# Nanobody variants against acyl carrier protein

Target, acyl carrier protein from Pseudomonadota: MKLALTDRQKQIVSNLRVKDAGKNTSTFDSLDAGEMTFAEIDEICGLINAEFMMEGVLPTFEPNEYGLELERLLDLINRPRLRT

Starting nanobody, numbered sequentially along the chain: AVQLQASGGGFVQPGGSLRLSCAASGFSILLASIGWFRQAPGKEREFVSAIQPRGGKTYYADSVKGRFTISRDNSKNTVYLQMNSLRAEDTATYYCARSFLYGIDIPEWESTVDVWGQGTQVTVSS

Folding the sequences together gives this model.
């Protein structure tokens, strides 16, 4: 099934792609197509985590609002690998 | 660079205690599962313990339940394994590992590990 991102989640992915500076172009293309391999999912989750570390956490080490958005995006991207 | 650095191993007598540390760099442990595995010479690597990000749910191998405690300190981006009542059979090289998957059965999440730390040696001698 195709991955369905909200407009805000698409903006976050676009920001991640820009910050990546062309390093993982094929992985981002797979994300846009909504069909990633497990290795590509790991790469995106790593990029989301790095963004969370840099921009998504308060000085108290609690997630800020952007951090909560990043967490939700990470969960959505991981969903194809989760068992029910 | 994404890195896990395990430390805190050493020599200890049976019944003793050690605390292992797994310091993460290049990523936040707030959004990743961290686990400990161990391997004795000539044996397969085996799961010891894991902690998941949300809620901090913890898991333990049956052989270490009640003796080992996994915890984390978010301010230091570090996971700990407190090992009490150590036995000779706990002698092994201990590795920490990262996975982005959580909410799956612990025996299966080893296959989802994408970062392994360097090992730290624990030796329990009589």
């Amino acid at each position: 099934m195709k991955l369905a991102l909200t407009d805000r989640q698409k903006q976050i992915v676009s920001n991640l792609r820009v910050k990546d500076a062309g390093k993982n172009t094929s992985t981002f293309d797979s994300l846009d197509a909504g069909e990633m391999t497990f290795a590509e999912i790991d790469e995106i989750c790593g990029l989301i985590n790095a963004e969370f570390m840099m921009e998504g956490v308060l000085p108290t080490f609690e997630p800020n609002e952007y951090g909560l958005e990043l967490e939700r995006l990470l969960d959505l991207i991981n969903r194809p690998r989760l068992r029910t | 660079a994404v890195q896990l650095q395990a430390s805190g191993g050493g020599f200890v007598q049976p019944g003793g205690s050690l605390r292992l540390s797994c310091a993460a760099s290049g990523f936040s442990i707030l959004l990743a599962s961290i686990g400990w595995f161990r391997q004795a010479p000539g044996k397969e690597r085996e799961f010891v313990s894991a902690i998941q990000p949300r809620g901090g749910k913890t898991y333990y191998a049956d052989s270490v339940k009640g003796r080992f405690t996994i915890s984390r300190d978010n301010s230091k981006n570090t996971v700990y394994l407190q090992m009490n009542s150590l036995r000779a059979e706990d002698t092994a090289t201990y590795y920490c590992a990262r996975s982005f998957l959580y909410g799956i059965d612990i025996p299966e999440w080893e296959s989802t590990v994408d970062v392994w730390g360097q090992g730290t040696q624990v030796t329990v001698s009589s």

All structures and binding outcomes here are computed rather than measured.

## 1. Position 100

What happens when the starting binder takes Phe100 to Thr, in CDR3?

Prediction: The mutation is computed to be unfavorable, so the start remains the incumbent, the best design so far. An aromatic ring gives way to a small polar group, but neither design is placed reliably enough for contacts to explain the result.

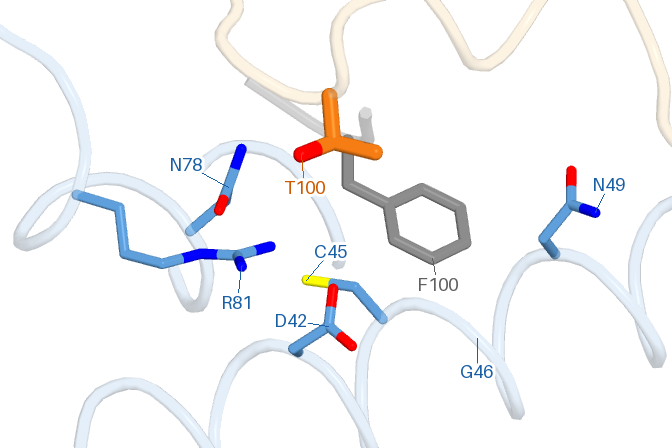
Phe100 to Thr (old side chain gray, new orange), with target residues including Cys45, Asn49 and Asn78 in blue. Only one of the repeated predictions is pictured each time, with dashes for its possible hydrogen bonds; the text counts only contacts that most of the models share.

## 2. Position 31

How does Leu31 to Asn, in CDR1, fare?

Prediction: It is predicted to diminish binding. Losing a hydrophobic side chain may be the cost, though without a dependable pose this is conjecture.

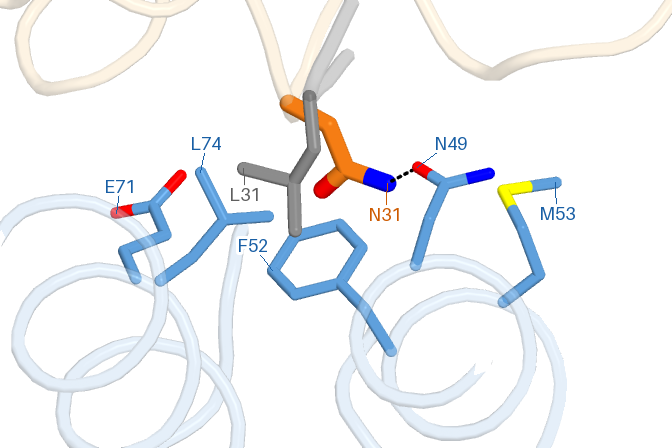
Leu31 to Asn, with target Phe52, Glu71 and Leu74.

## 3. Position 28

What does Ser28 to Thr do in CDR1?

Prediction: It is predicted to boost binding, and this variant becomes the incumbent. A credible pose emerges, in which Thr28 lies against target Phe52 and Met53 and its backbone hydrogen-bonds to target Asn49. The added methyl group plausibly suits that hydrophobic stretch of helix.

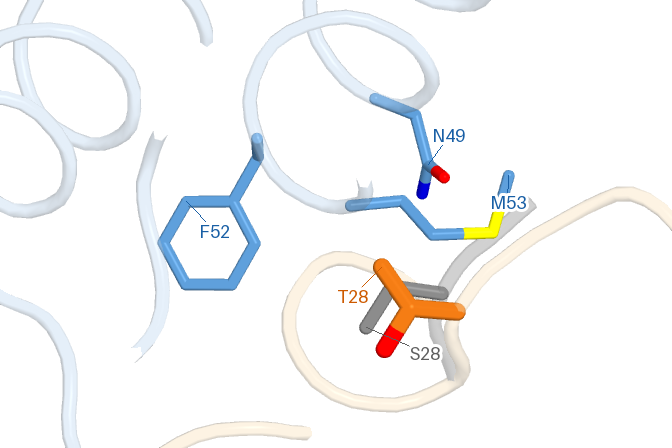
Ser28 to Thr, with target Asn49, Phe52 and Met53.

## 4. Positions 100 and 101

What follows from pairing Phe100 to Tyr with Leu101 to Met in CDR3?

Prediction: The pair is disfavored by the calculation. In the incumbent, Phe100 covers target Cys45, Gly46 and Asn49, while Leu101 meets target Asn78, Arg81 and Leu82. The variant has no reliable pose. The added hydroxyl or the more flexible methionine could disturb the packing, but their effects cannot be separated.

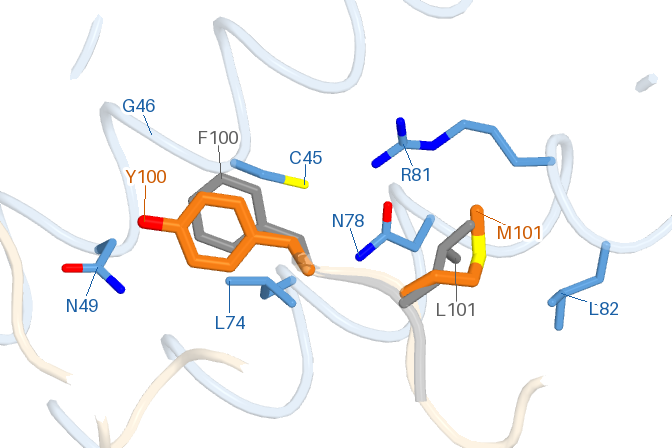
Phe100 to Tyr and Leu101 to Met, overlaid on the earlier pose, with target Cys45, Asn49, Asn78 and Leu82.

## 5. Position 102

How does the complex respond to Tyr102 to Ile in CDR3?

Prediction: The mutation is predicted to stabilize the complex and is carried forward. Tyr102 rests on target Leu74, whereas Ile102 contacts target Glu71 and Asp75, with a backbone hydrogen bond to the latter. The smaller side chain may let the loop settle differently: binder Phe100 leaves target Cys45, Gly46 and Asn49 to pack against Asn78. Binder Arg54 and Asn74 also gain contact with target Leu68 and Phe61, respectively.

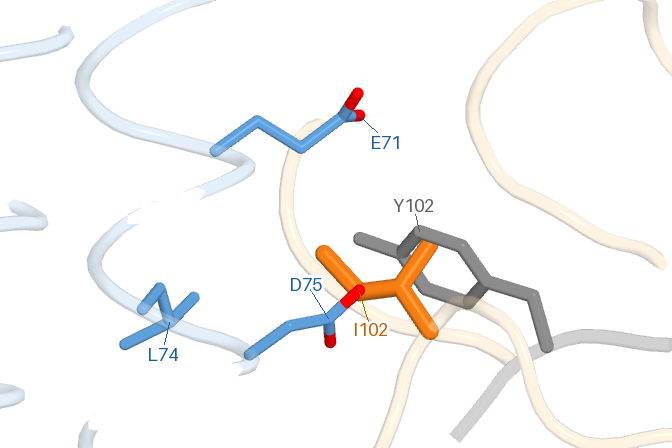
Tyr102 to Ile, with the old binder overlaid on the new pose, near target Glu71, Leu74 and Asp75.

## 6. Position 103

What is the effect of Gly103 to Asn in CDR3?

Prediction: The predicted effect is positive, and Asn103 joins the incumbent. Both residues only graze target Asp75, so contacts do not explain the gain. Replacing glycine might restrain the loop.

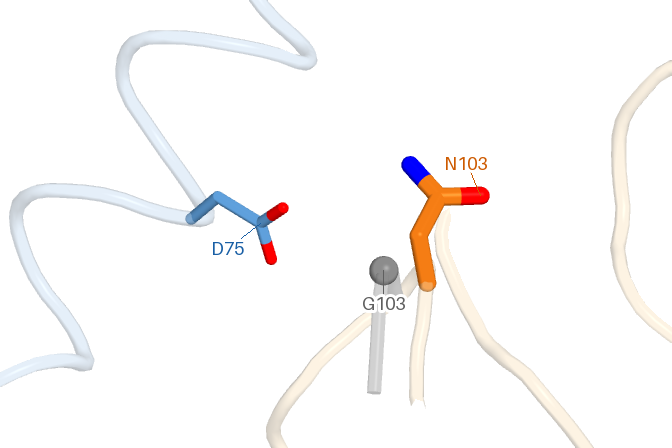
Gly103 to Asn, with target Asp75.

## 7. Position 27

How does Phe27 to Val, in CDR1, compare with the incumbent?

Prediction: It is computed to be strongly unfavorable. Either residue scarcely reaches target Asn49, and the variant even adds a salt bridge from binder Asp114 to target Arg81. The contacts offer no explanation; perhaps the ring supports the shape of CDR1 from within.

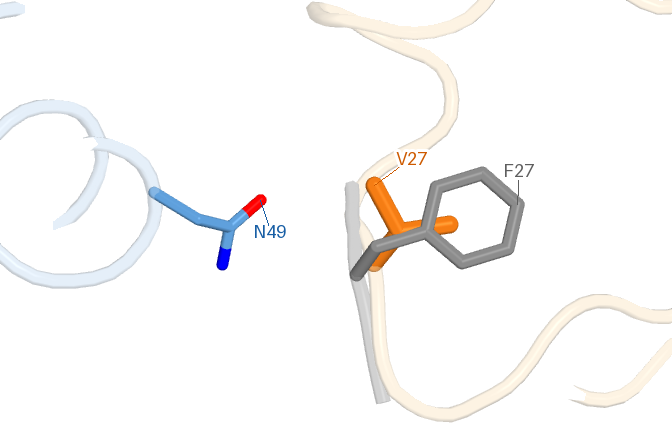
Phe27 to Val, with target Asn49.

## 8. Position 102

What does Ile102 to His do in CDR3?

Prediction: It is predicted to destabilize the complex, so Ile102 stays. Histidine still contacts target Glu71 and Asp75, but a different hydrogen bond to Asp75 replaces the backbone one. That exchange may suit the loop less well.

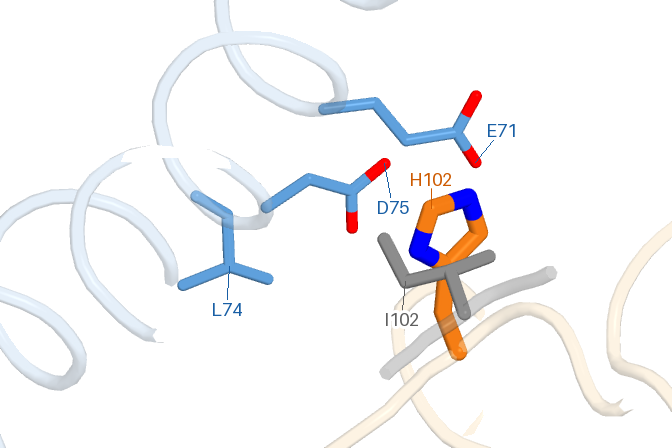
Ile102 to His, with target Glu71, Leu74 and Asp75.

## 9. Position 54

What happens with Arg54 to Asn in CDR2?

Prediction: It is predicted to diminish binding sharply. Arg54 leans on target Leu68 and forms a salt bridge with target Glu71. Short, neutral asparagine only brushes them, and binder Thr28 loses its hydrogen bond to target Asn49. New CDR3 contacts with target Asp75 apparently cannot make up for the lost reach and charge.

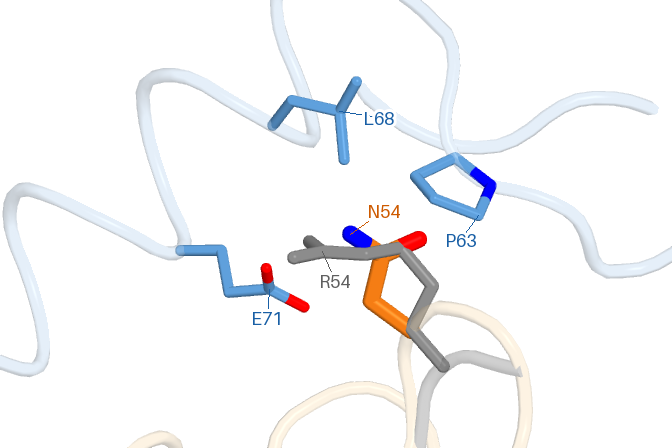
Arg54 to Asn, with target Pro63, Leu68 and Glu71.

## 10. Positions 30 and 54

What if Leu30 to Ile, in CDR1, accompanies Arg54 to Asn?

Prediction: The combination is heavily disfavored by the calculation. The incumbent's Leu30 sits against target Phe52 and Phe61, and its Arg54 pairs with target Glu71, but the variant cannot be placed with confidence. Asn54 is already costly alone, so the part played by Ile30 is unclear from this pair.

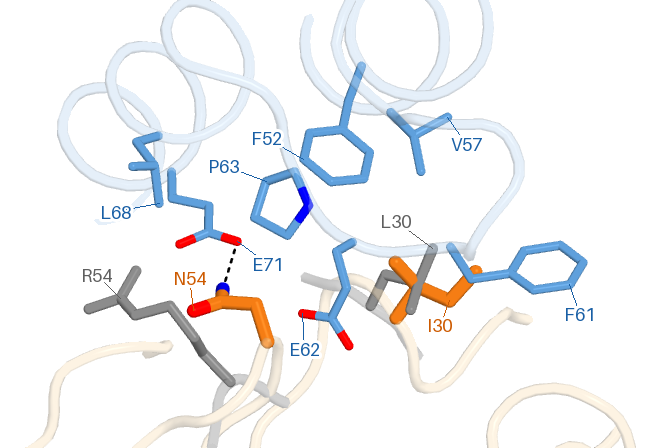
Leu30 to Ile and Arg54 to Asn, with target Phe52, Phe61, Leu68 and Glu71.

## 11. Position 28

How does Thr28 to Tyr fare in CDR1?

Prediction: The predicted effect is negative. Tyrosine keeps the contact with target Met53 but loses the backbone hydrogen bond to target Asn49. Its bulk may displace the backbone, outweighing the extra packing gained by binder Arg54 and Ile102.

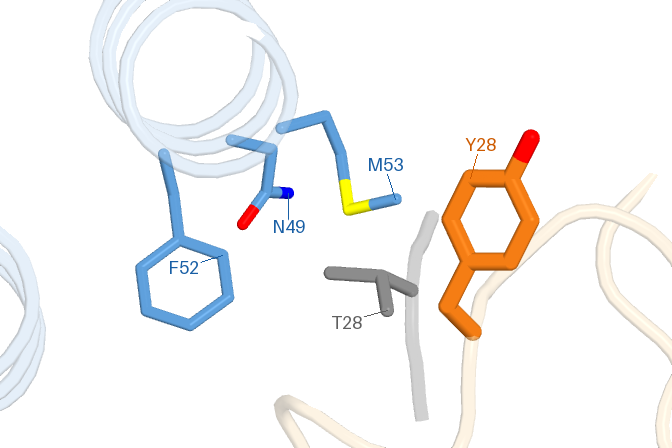
Thr28 to Tyr, with target Asn49, Phe52 and Met53.

## 12. Position 30

What does Leu30 to Ile do on its own?

Prediction: It is predicted to destabilize the complex greatly. Both isomers contact target Phe52 and Phe61, so no lost partner accounts for this. Branching nearer the backbone may fit those rings poorly or strain CDR1.

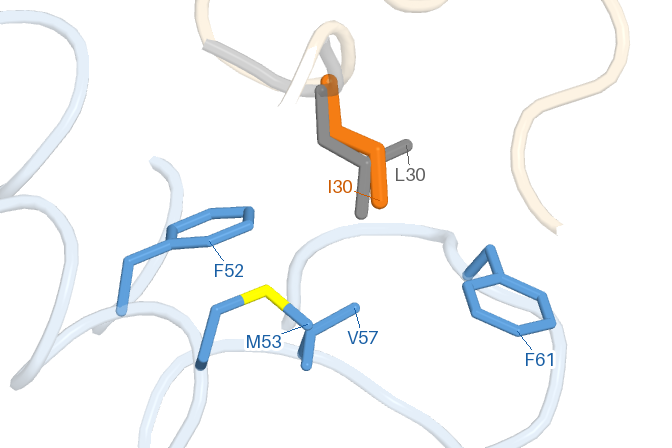
Leu30 to Ile, with target Phe52, Met53, Val57 and Phe61.

## 13. Position 54

What comes of Arg54 to Ala in CDR2?

Prediction: This mutation is computed to be highly unfavorable. Alanine makes no lasting target contact, giving up the Leu68 packing and the Glu71 salt bridge, and binder Thr28 again loses its bond to target Asn49. The resemblance to Asn54 suggests that the missing arginine is the problem in both.

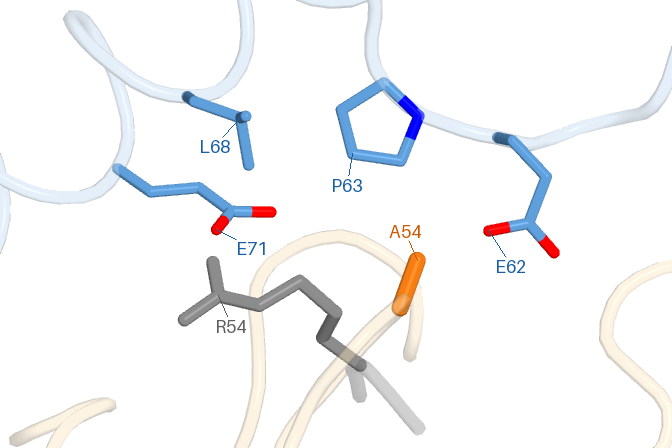
Arg54 to Ala, with target Glu62, Pro63, Leu68 and Glu71.

## 14. Positions 100 and 102

What follows from combining Phe100 to Trp and Ile102 to Arg in CDR3?

Prediction: The pair is predicted to boost binding greatly, and both mutations enter the incumbent. The pose shifts. Where Phe100 lies against target Asn78, Arg81 and Leu82, the broader Trp100 spans target Asp42, Cys45, Gly46, Asn49 and Leu74, keeping the backbone hydrogen bond to Asn78. Arg102 forms salt bridges with target Glu71 and Asp75, whose charges isoleucine cannot complement.

Binder Thr28, Asn103 and Thr112 gain packing against target Phe52, Leu82 and Arg81, respectively, while binder Leu31 leaves target Asn49. Wider coverage and charge pairing may both help, but neither mutation is tested alone.

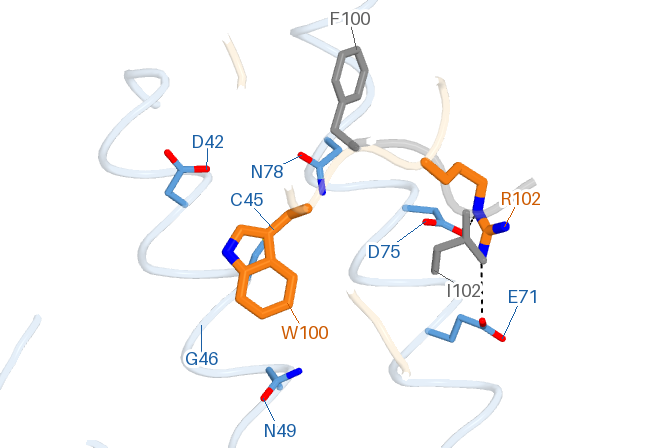
Phe100 to Trp and Ile102 to Arg, with target Cys45, Gly46, Glu71, Asp75 and Asn78.

## 15. Position 31

How does Leu31 to Ile, in CDR1, compare?

Prediction: The predicted effect is about neutral, and Leu31 stays. Isoleucine preserves the contacts with target Phe52, Glu71 and Leu74 and adds Asn49. Given the earlier result with asparagine, hydrophobic character may matter more here than exact shape.

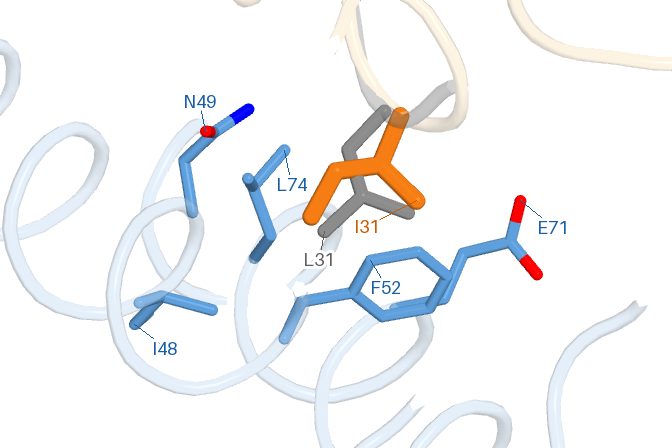
Leu31 to Ile, with target Asn49, Phe52, Glu71 and Leu74.

## 16. Position 54

What is the effect of Arg54 to Phe in CDR2?

Prediction: It is strongly disfavored by the calculation. Arg54 now contacts target Pro63 and pairs with target Glu71, whereas phenylalanine lies against target Phe52 and Met53. Binder Thr28 and Arg102 also lose some packing. Bulk seems to be no substitute for positive charge.

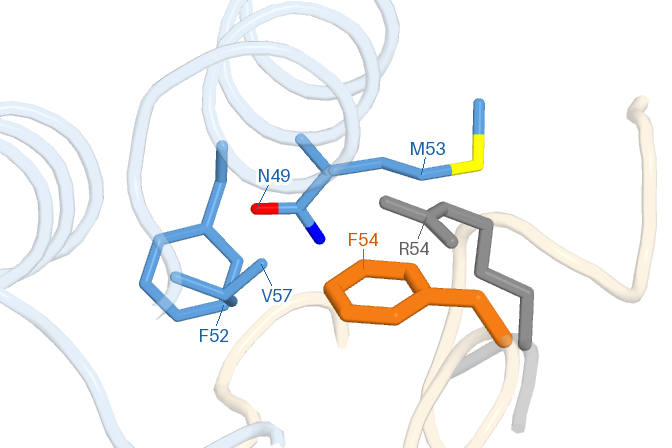
Arg54 to Phe, with the old binder overlaid on the new pose, near target Phe52 and Met53.

## 17. Position 112

What does Thr112 to Val do in CDR3?

Prediction: It is computed to be unfavorable. The similarly sized valine still touches target Arg81 and reaches target Phe38, but the backbone hydrogen bond to Arg81 disappears. Threonine's hydroxyl may help hold the loop in position for that bond.

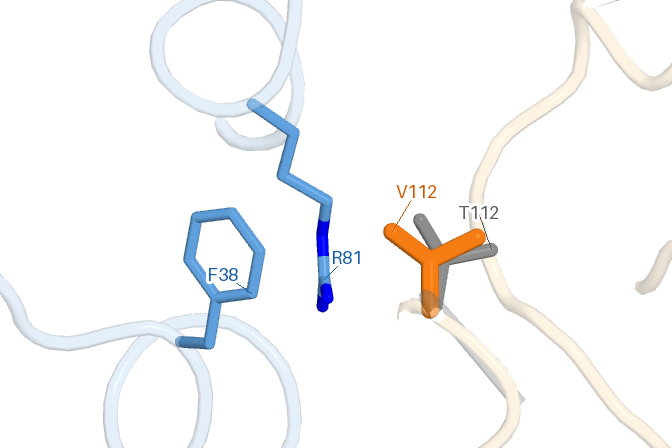
Thr112 to Val, with target Phe38 and Arg81.

## The best design and what the target wants

Variant 14 ranks highest and is predicted to bind far better than the start. Relative to the start, it carries Ser28 to Thr, Phe100 to Trp, Tyr102 to Arg and Gly103 to Asn.

Its sequence: AVQLQASGGGFVQPGGSLRLSCAASGFTILLASIGWFRQAPGKEREFVSAIQPRGGKTYYADSVKGRFTISRDNSKNTVYLQMNSLRAEDTATYYCARSWLRNIDIPEWESTVDVWGQGTQVTVSS

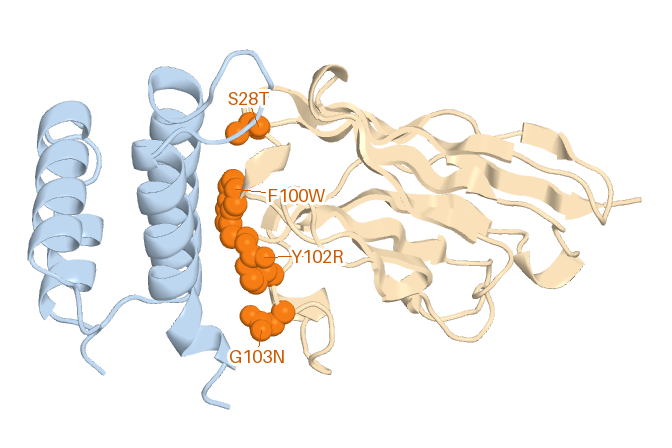
The final complex, target pale blue and binder pale orange, with side chains that differ from the start as orange spheres.

The predictions favor long, positive side chains facing the target's acidic helix: binder Arg54 at target Glu71, and binder Arg102 at target Glu71 and Asp75. Together with Arg102, they favor a broad tryptophan at binder position 100, over target Cys45 and Gly46. Nearby, binder Leu101 and Asn103 meet target Leu82, and binder Thr112 bonds to target Arg81.

In CDR1, they favor compact threonine at 28, leucine at 30, and leucine or isoleucine at 31, gathered around target Phe52. They argue against replacing binder Arg54 with a neutral residue, putting small polar residues at 31 or 100, or placing tyrosine at 28. They also penalize changes that look harmless, such as isoleucine at 30, valine at 112, and shrinking binder Phe27, which hardly meets the target at all.